The surface that the binder covered was built from helices, with loops and strand residues alongside. It offered a mixture of aromatic, aliphatic, polar and charged side chains. It belonged to a DUF3806 domain-containing protein from Corynebacterium, and the sequence shown may be just one domain of that protein.

Target sequence: MNTDNPADTQDIRPLTDEEQGWIDQNWQIASGQGMTKDTDSLTLGYQAARGKWELAPADDRPRAEHSVVGLGALIGQYICNFTDFEWGVRGEGSSAQWVLTNPDGEIIEPMQRMAELWSGSMKKTVGGYVDEVLEKYSGER

The binder was a nanobody (VHH) of 113 residues, whose three binding loops are called CDR1, CDR2 and CDR3.

Starting sequence: QVQLQESGGGLVQPGGSLRLSCAASGTTYKLYSAGWYRQAPGKERELVASILIPSGTDYAESVEGRFTISRDNVKNTLYLQMNSLKPEDTAMYYCRDENTSSWGQGTQVTVSS

A model of the two together, with the target as the first chain:
């Protein structure tokens, strides 16, 4: 396949049923905790989850990367619910990256954005970041 | 909380094989991201293998090529196939749900002649 044809779009595949099931379950758990009501609830839920993580004994504390991935999946799904972005996986094997893409071909990397929120290199609340994405993409213009 | 039940441990000779199972309770909760950990007497608990969504599988260096993690979503069961077992693999093996940080009770693996 050359670089100007469907092979470039085939670098981003849909989620498998298993992957979609994990997204749905992650969402259902967060919703049961009241985290998904609005973007303020995302911020408060993030702060509670982060605080619980920081206080957990070492044997009970998940690796930070796992927490980042789970919270990234949460905000990614929130974005999908209010925009025309959909989940996809770019690349293969251990290099695979989960992304959101829309019909215009724009890409969001919610796990990477959550890593930046977690580390503090992005100077925003979780809800603030999501609000900016929604302002840009949900029916604006 | 998910309840995890390990099985498949036992006594085996060096070079032998065992297959560990970790069954998760609950018809609506699926064990998508999980791992096997082990703890030998007097040692800290260590990761042996994990299968994570989205990150995929990973293995401790000491078991790579000998152990294989897998998951059966229909049975909601995590597996660890352990081949070419060595005395240093002797430990209590625990299943962990990485999403909820829940642990099973453990199953003993003893490799000795």
């Amino acid at each position: 396949m050359n670089t100007d044809n469907p092979a470039d779009t085939q670098d981003i595949r849909p989620l498998t049923d298993e992957e979609q099931g994990w997204i749905d379950q992650n969402w259902q758990i967060a919703s049961g905790q009241g985290m998904t009501k609005d973007t303020d609830s995302l911020t408060l839920g993030y702060q509670a989850a982060r605080g619980k993580w920081e206080l957990a004994p070492a044997d009970d504390r998940p690796r930070a990367e796992h927490s980042v991935v789970g919270l990234g999946a949460l905000i990614g799904q929130y974005i999908c619910n209010f925009t025309d972005f959909e989940w996809g996986v770019r690349g293969e094997g251990s290099s695979a990256q989960w992304v959101l893409t829309n019909p215009d071909g724009e890409i969001i990397e919610p796990m990477q954005r959550m890593a930046e929120l977690w580390s503090g290199s992005m100077k925003k609340t979780v809800g603030g970041y999501v609000d900016e994405v929604l302002e840009k993409y949900s029916g604006e213009r | 909380q998910v309840q995890l039940q390990e099985s498949g441990g036992g006594l085996v000779q060096p070079g032998g094989s065992l297959r560990l199972s970790c069954a998760a309770s609950g018809t609506t909760y699926k064990l998508y991201s999980a791992g096997w950990y082990r703890q030998a007497p007097g040692k800290e608990r260590e990761l042996v293998a994990s299968i994570l969504i989205p990150s995929g599988t990973d293995y401790a260096e000491s078991v790579e090529g000998r152990f294989t993690i897998s998951r059966d979503n229909v049975k909601n069961t995590l597996y660890l196939q352990m081949n070419s077992l060595k005395p240093e693999d002797t430990a209590m093996y625990y299943c962990r749900d990485e999403n909820t940080s829940s642990w099973g009770q453990g199953t003993q693996v003893t490799v000795s002649s």

All structures here were modeled, and every effect on binding is a prediction drawn from them, not a measurement. Residues are numbered sequentially along each chain, without an antibody scheme. Each variant was made from the best design so far, called the parent sequence, and mutations always refer to the binder.

The first variant was p.Pro54Ile/p.Ser101Trp. Pro54 in CDR2 had rested against target Trp22, Val69 and Trp98, while Ser101 in CDR3 had only grazed target Asp60 and Pro62. Swapping in the pair gave a stronger predicted binder, which became the parent sequence. Ile54 kept the proline's partners and added target Met111, and Trp101 lay against target Lys52, Trp53, Ala56 and Pro62. Elsewhere, binder Ser33 gained a hydrogen bond to target His66, binder Leu52 met target Glu65, and binder Asp58 formed a salt bridge with target Arg63. Both larger side chains probably buried more nonpolar surface, although this variant alone could not divide the credit.

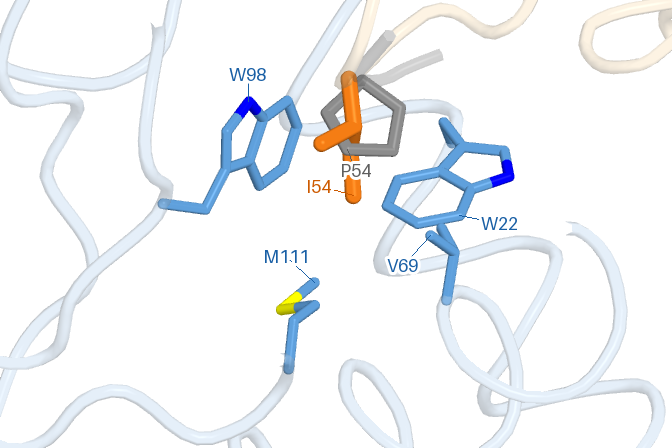
The p.Pro54Ile site, with the old side chain in gray, the new one in orange, and target Trp22, Val69, Trp98 and Met111 in blue. Each close-up shows one of several predicted models, with close polar atoms joined by dashes; the discussion ignores those that don't recur across predictions.

In p.Tyr32Leu, the residue replaced was a CDR1 tyrosine that lay across target Gly21, Trp22 and Gln25. Relative to the parent sequence, this made a far poorer predicted binder, and it was set aside. Leucine touched target Glu18 and Trp22 but left Gly21 and Gln25, and the hydrogen bond from binder Ser33 disappeared. In this setting, the broad ring seemed to cover the helix better than a branched side chain could.

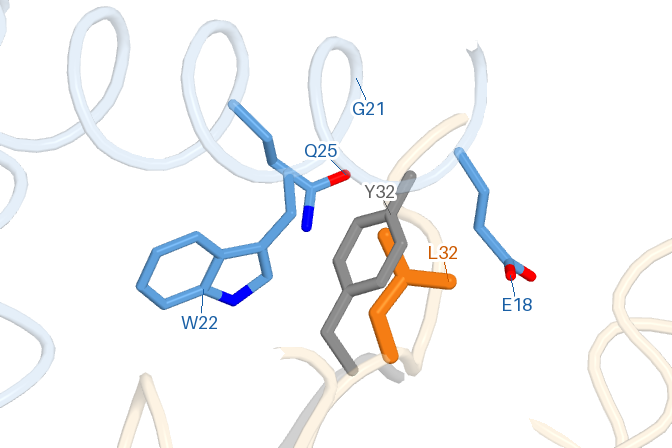
The p.Tyr32Leu site beside target Glu18, Gly21, Trp22 and Gln25.

Next came p.Arg96Lys. Arg96 in CDR3 had held target Asp60 through both a salt bridge and a hydrogen bond to its backbone. The variant was predicted to be affinity-lowering, so arginine stayed. Lysine preserved the hydrogen bond but lost the salt bridge. Positive charge alone was apparently not enough, perhaps because arginine's longer reach and flat guanidinium group let it engage backbone and carboxylate together.

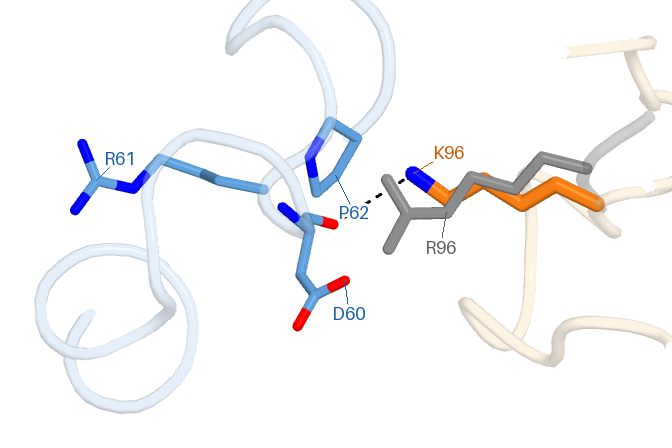
The p.Arg96Lys site with target Asp60, Arg61 and Pro62.

The mutation p.Leu52Pro changed a CDR2 leucine that sat against target Glu65, His66 and Val69. Computed affinity was lower than for the parent sequence, which was retained. Proline made no lasting contact with the target, and binder Ile54 moved from target Trp22 and Val69 toward Glu19, Ala96 and Gln97. The loss of leucine's packing was the simplest explanation, though proline's constraint on the backbone may have contributed.

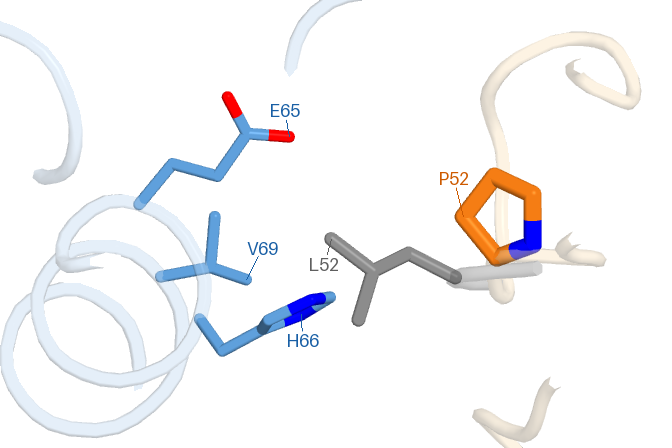
The p.Leu52Pro site with target Glu65, His66 and Val69.

With p.Ser50Arg, the change fell on a CDR2 serine that was hydrogen-bonded to target Arg63. The prediction amounted to a large loss for binding, and the variant was dropped. The new arginine formed a salt bridge with target Glu65 but also brought its positive charge close to target Arg63, which lost its salt bridge to binder Asp58. Repulsion and crowding probably outweighed the new ion pair.

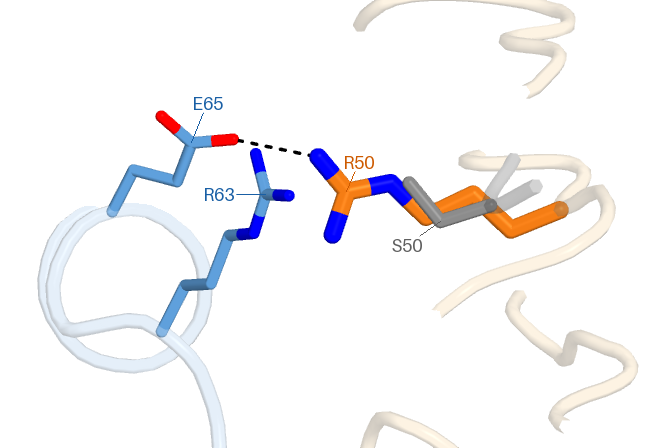
The p.Ser50Arg site near target Arg63 and Glu65.

Variant p.Leu52Asn/p.Arg96Leu replaced both the leucine lying against target Glu65, His66 and Val69 and the arginine paired with target Asp60. The computed verdict was destabilizing for binding, and neither mutation was kept. Asn52 only brushed target His66, while Leu96 leaned on target Pro62 and had no means of bonding to Asp60. Each position gave up its earlier chemistry, so either could have been responsible.

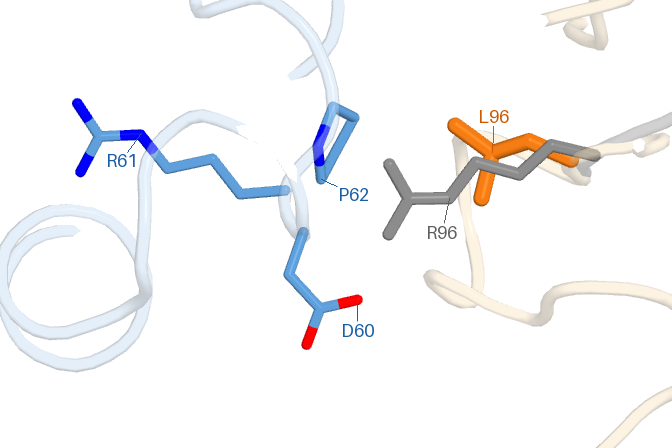
The p.Arg96Leu mutation of this pair, with target Asp60, Arg61 and Pro62.

In p.Ser33Lys/p.Asp58Glu, the old CDR1 serine had hydrogen-bonded to target His66, and the old CDR2 aspartate had paired with target Arg63. These swaps left a weaker predicted binder and were discarded. Lys33 bonded to the backbone of target His66. Glu58 kept the salt bridge but came close to the like charge of target Glu65. That repulsion, the bulk of lysine, or both could have explained the result.

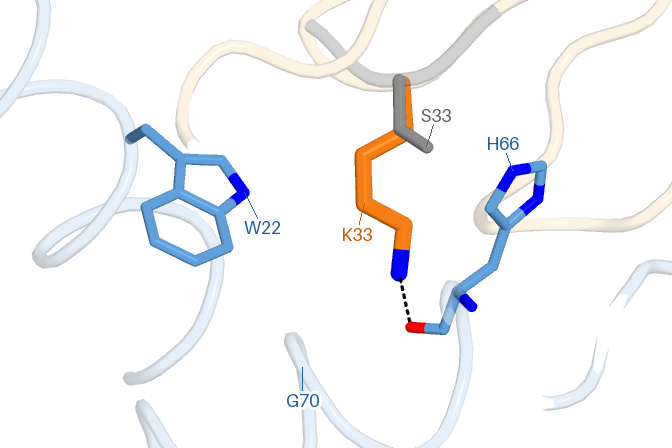
The p.Ser33Lys site with target Trp22, His66 and Gly70.

The mutation p.Trp101Ser restored the starting residue where tryptophan had contacted target Lys52, Trp53, Ala56 and Pro62. Compared with the parent sequence, it made a far poorer predicted binder, so tryptophan stayed. Serine scarcely reached target Pro62, the nanobody shifted on the target, and binder Ser33, Leu52 and Ile54 each lost contact with a partner. This reversal isolated Trp101 as an important part of the first variant, probably an anchor for the whole binding orientation.

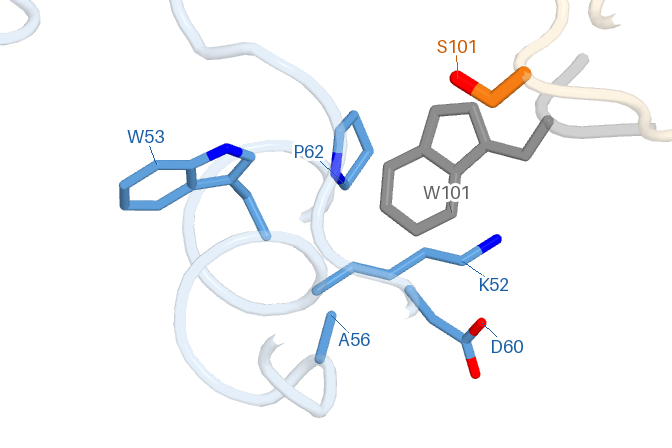
The p.Trp101Ser site among target Lys52, Trp53, Ala56, Asp60 and Pro62.

Variant p.Ile53Pro altered a CDR2 isoleucine that touched target Glu18, Glu19 and Trp22. It was predicted to be affinity-enhancing and became the parent sequence. Proline retained only target Trp22, while binder Ile54 exchanged target Trp22, Val69 and Met111 for Val89 and Ala96. The contacts alone did not explain the gain. Proline may have stiffened the loop in a suitable shape, although it had fared poorly just one position earlier in the chain.

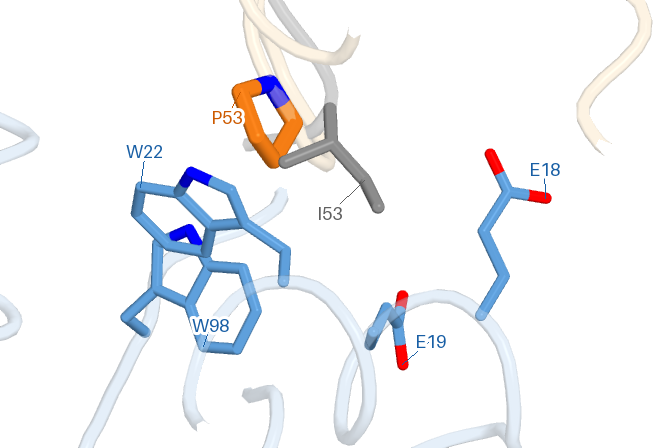
The p.Ile53Pro site with target Glu18, Glu19, Trp22 and Trp98.

In p.Asn99Gln, a CDR3 asparagine in faint contact with target Ile29 was lengthened by one methylene group. Computed affinity was similar to that of the parent sequence, and asparagine was kept. Glutamine hydrogen-bonded to target Gln25 and Asn26 and settled against Ile29, but binder Tyr32 lost a hydrogen bond to the backbone of target Trp22. These changes may have cancelled, and exposed hydrogen bonds often add little because they replace bonds to water.

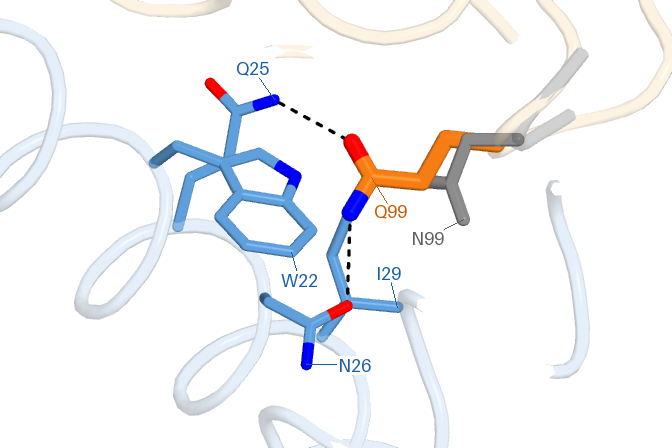
The p.Asn99Gln site with target Trp22, Gln25, Asn26 and Ile29.

The single mutation p.Leu52Asn followed, again replacing the leucine against target Glu65, His66 and Val69. The prediction read as a loss for binding, and leucine remained. Asparagine merely skimmed the same residues, and binder Ile54 returned to its earlier partners. Since asparagine is fairly close to leucine in shape, the result suggested that this position needed nonpolar character as well as reach.

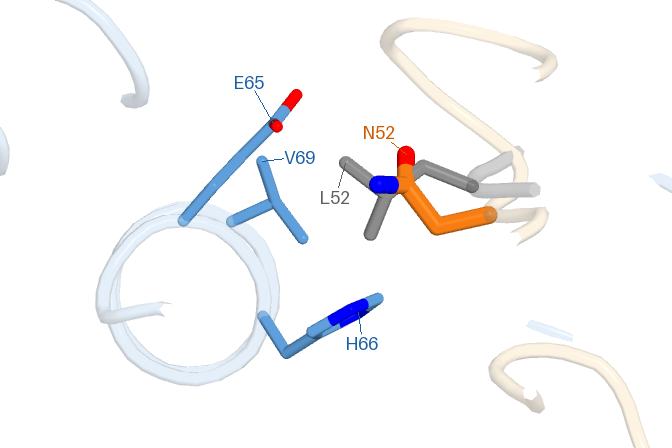
The p.Leu52Asn site beside target Glu65, His66 and Val69.

Variant p.Ser50Thr/p.Arg96Asn changed a serine that now lay only loosely against target Arg63 and His66, along with the arginine bonded to target Asp60. It was modeled as strongly destabilizing for binding and was rejected. Thr50 pressed against target His66, but Asn96 found no stable partner, and binder Trp103 also lost its hydrogen bond to target Asp60. Releasing that aspartate was the likelier cause, though threonine's effect was not tested separately.

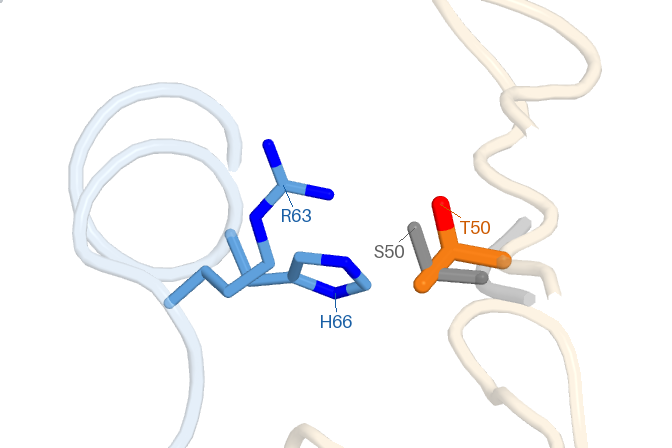
The p.Ser50Thr site with target Arg63 and His66.

In p.Tyr29Leu/p.Arg96Gly, the CDR1 tyrosine had covered target Gln25 and Ile29, and the arginine had held target Asp60. Introducing both mutations left a much weaker predicted binder, and the parent sequence stood. Leu29 kept only target Gln25, while Gly96 had no persistent contact. The outcome fitted the other replacements of Arg96, but a cost from losing the tyrosine could not be excluded.

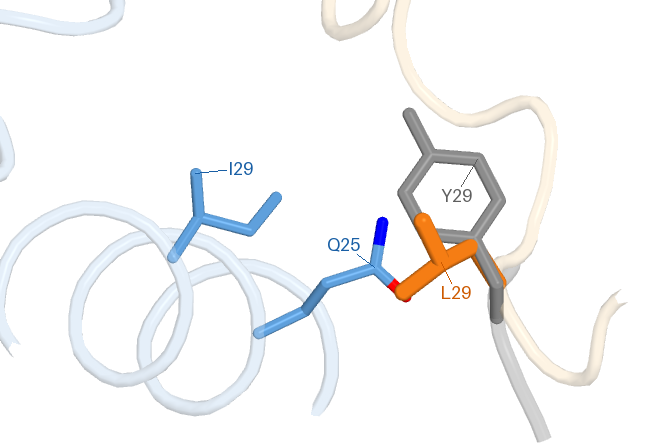
The p.Tyr29Leu site with target Gln25 and Ile29.

Next was p.Tyr32Leu, at a tyrosine that contacted target Gly21, Trp22 and Gln25 and bonded to the Trp22 backbone. Relative to the parent sequence, it made a better predicted binder and was carried forward. Leucine touched only target Trp22, but binder Lys30 closed onto target Gly21 and Trp22, and binder Ser33 also met that tryptophan. The same mutation had been strongly unfavorable earlier, in a parent sequence that differed only in lacking Pro53. With proline present, a smaller residue at position 32 may have let CDR1 sit closer to the helix. A mutation's effect can therefore reverse when another position changes.

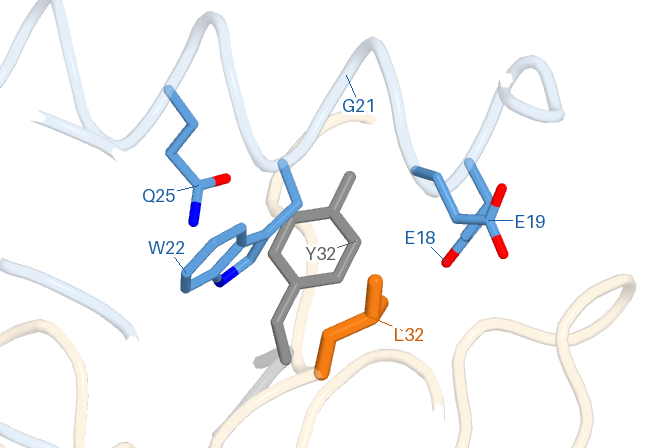
The p.Tyr32Leu site with target Glu18, Glu19, Gly21, Trp22 and Gln25.

The mutation p.Ser33Arg replaced the serine that touched target Trp22 and hydrogen-bonded to His66. It was predicted to be strongly affinity-lowering and was not kept. Arginine contacted both residues and bonded to the backbone of target His66. However, binder Lys30 came away from target Gly21 and Trp22, and binder Pro53 from target Val69. A long, positive side chain probably wedged its neighbors off the surface, a reading compatible with the earlier variant containing Lys33.

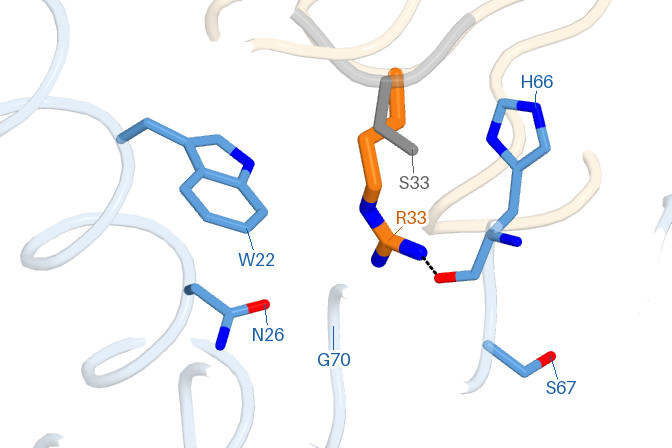
The p.Ser33Arg site among target Trp22, Asn26, His66, Ser67 and Gly70.

In p.Thr28Arg, the old CDR1 threonine had made only glancing contact with target Gln25. Computed affinity was about equal to that of the parent sequence, which stayed unchanged. Arginine formed no steady interaction with the target and presumably faced solvent, where its size and charge mattered little.

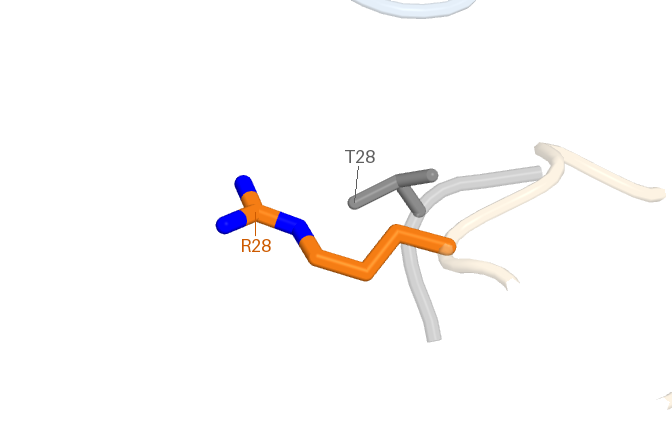
The p.Thr28Arg site, with no target residue near enough to be drawn.

Variant p.Arg96Leu replaced, on its own, the arginine that gripped the side chain and backbone of target Asp60. The computed verdict was strongly destabilizing for binding, and arginine was retained. Leucine rested on target Pro62 instead, and binder Lys30 and Ser33 lost their contacts with target Trp22. A nonpolar contact apparently could not compensate for the salt bridge, which every replacement at this position had broken.

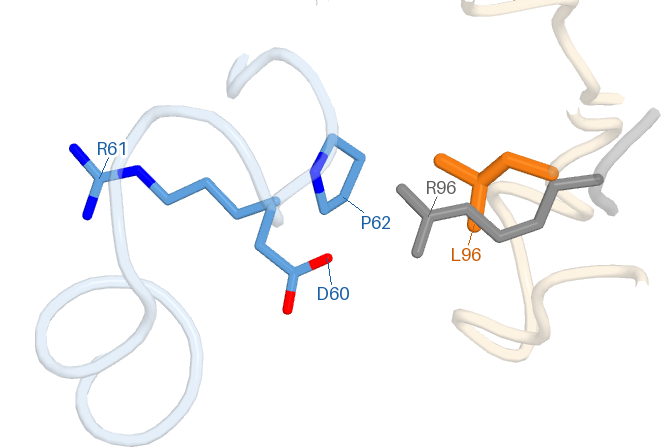
The p.Arg96Leu site beside target Asp60, Arg61 and Pro62.

The best design overall was p.Tyr32Leu/p.Ile53Pro/p.Pro54Ile/p.Ser101Trp. It was predicted to bind far better than the starting nanobody, and its interface was modeled with confidence.

Final sequence: QVQLQESGGGLVQPGGSLRLSCAASGTTYKLLSAGWYRQAPGKERELVASILPISGTDYAESVEGRFTISRDNVKNTLYLQMNSLKPEDTAMYYCRDENTWSWGQGTQVTVSS

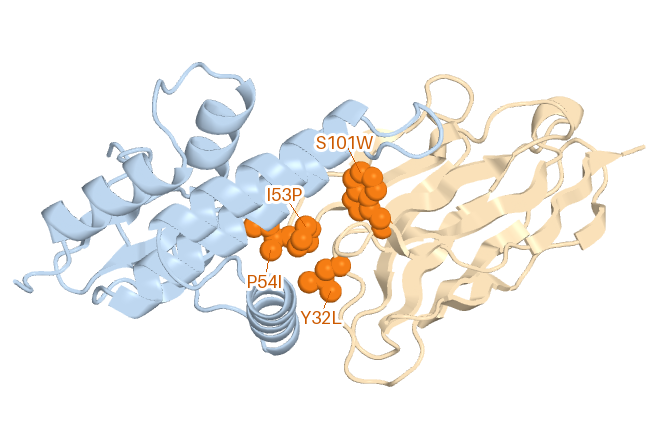
The whole final complex, with the target in pale blue, the binder in pale orange, and side chains that differ from the start as orange spheres.

Taken together, the predictions favored a binder anchored through CDR3. They called for a large aromatic side chain, tryptophan, at position 101 against target Lys52, Trp53, Ala56 and Pro62, and for arginine at position 96 to hold target Asp60. In CDR2 they favored a nonpolar run: Leu52 against target Glu65 and His66, Pro53 against target Trp22, Val69 and Trp98, and Ile54 beside target Val89, Ala96 and Trp98, although the isoleucine's own contribution was never isolated. In CDR1, leucine at position 32 suited target Trp22 only with binder Pro53 in place, and tyrosine was preferred without it.

The predictions also favored keeping the small serines at binder positions 33 and 50 and, less certainly, Asp58 opposite target Arg63. Binder positions 28 and 99 were indifferent to the mutations tried. The changes they disfavored were long, positive side chains at 33 or 50, proline or a polar amide at 52, a small residue at 101, and every tested substitute for Arg96, even lysine.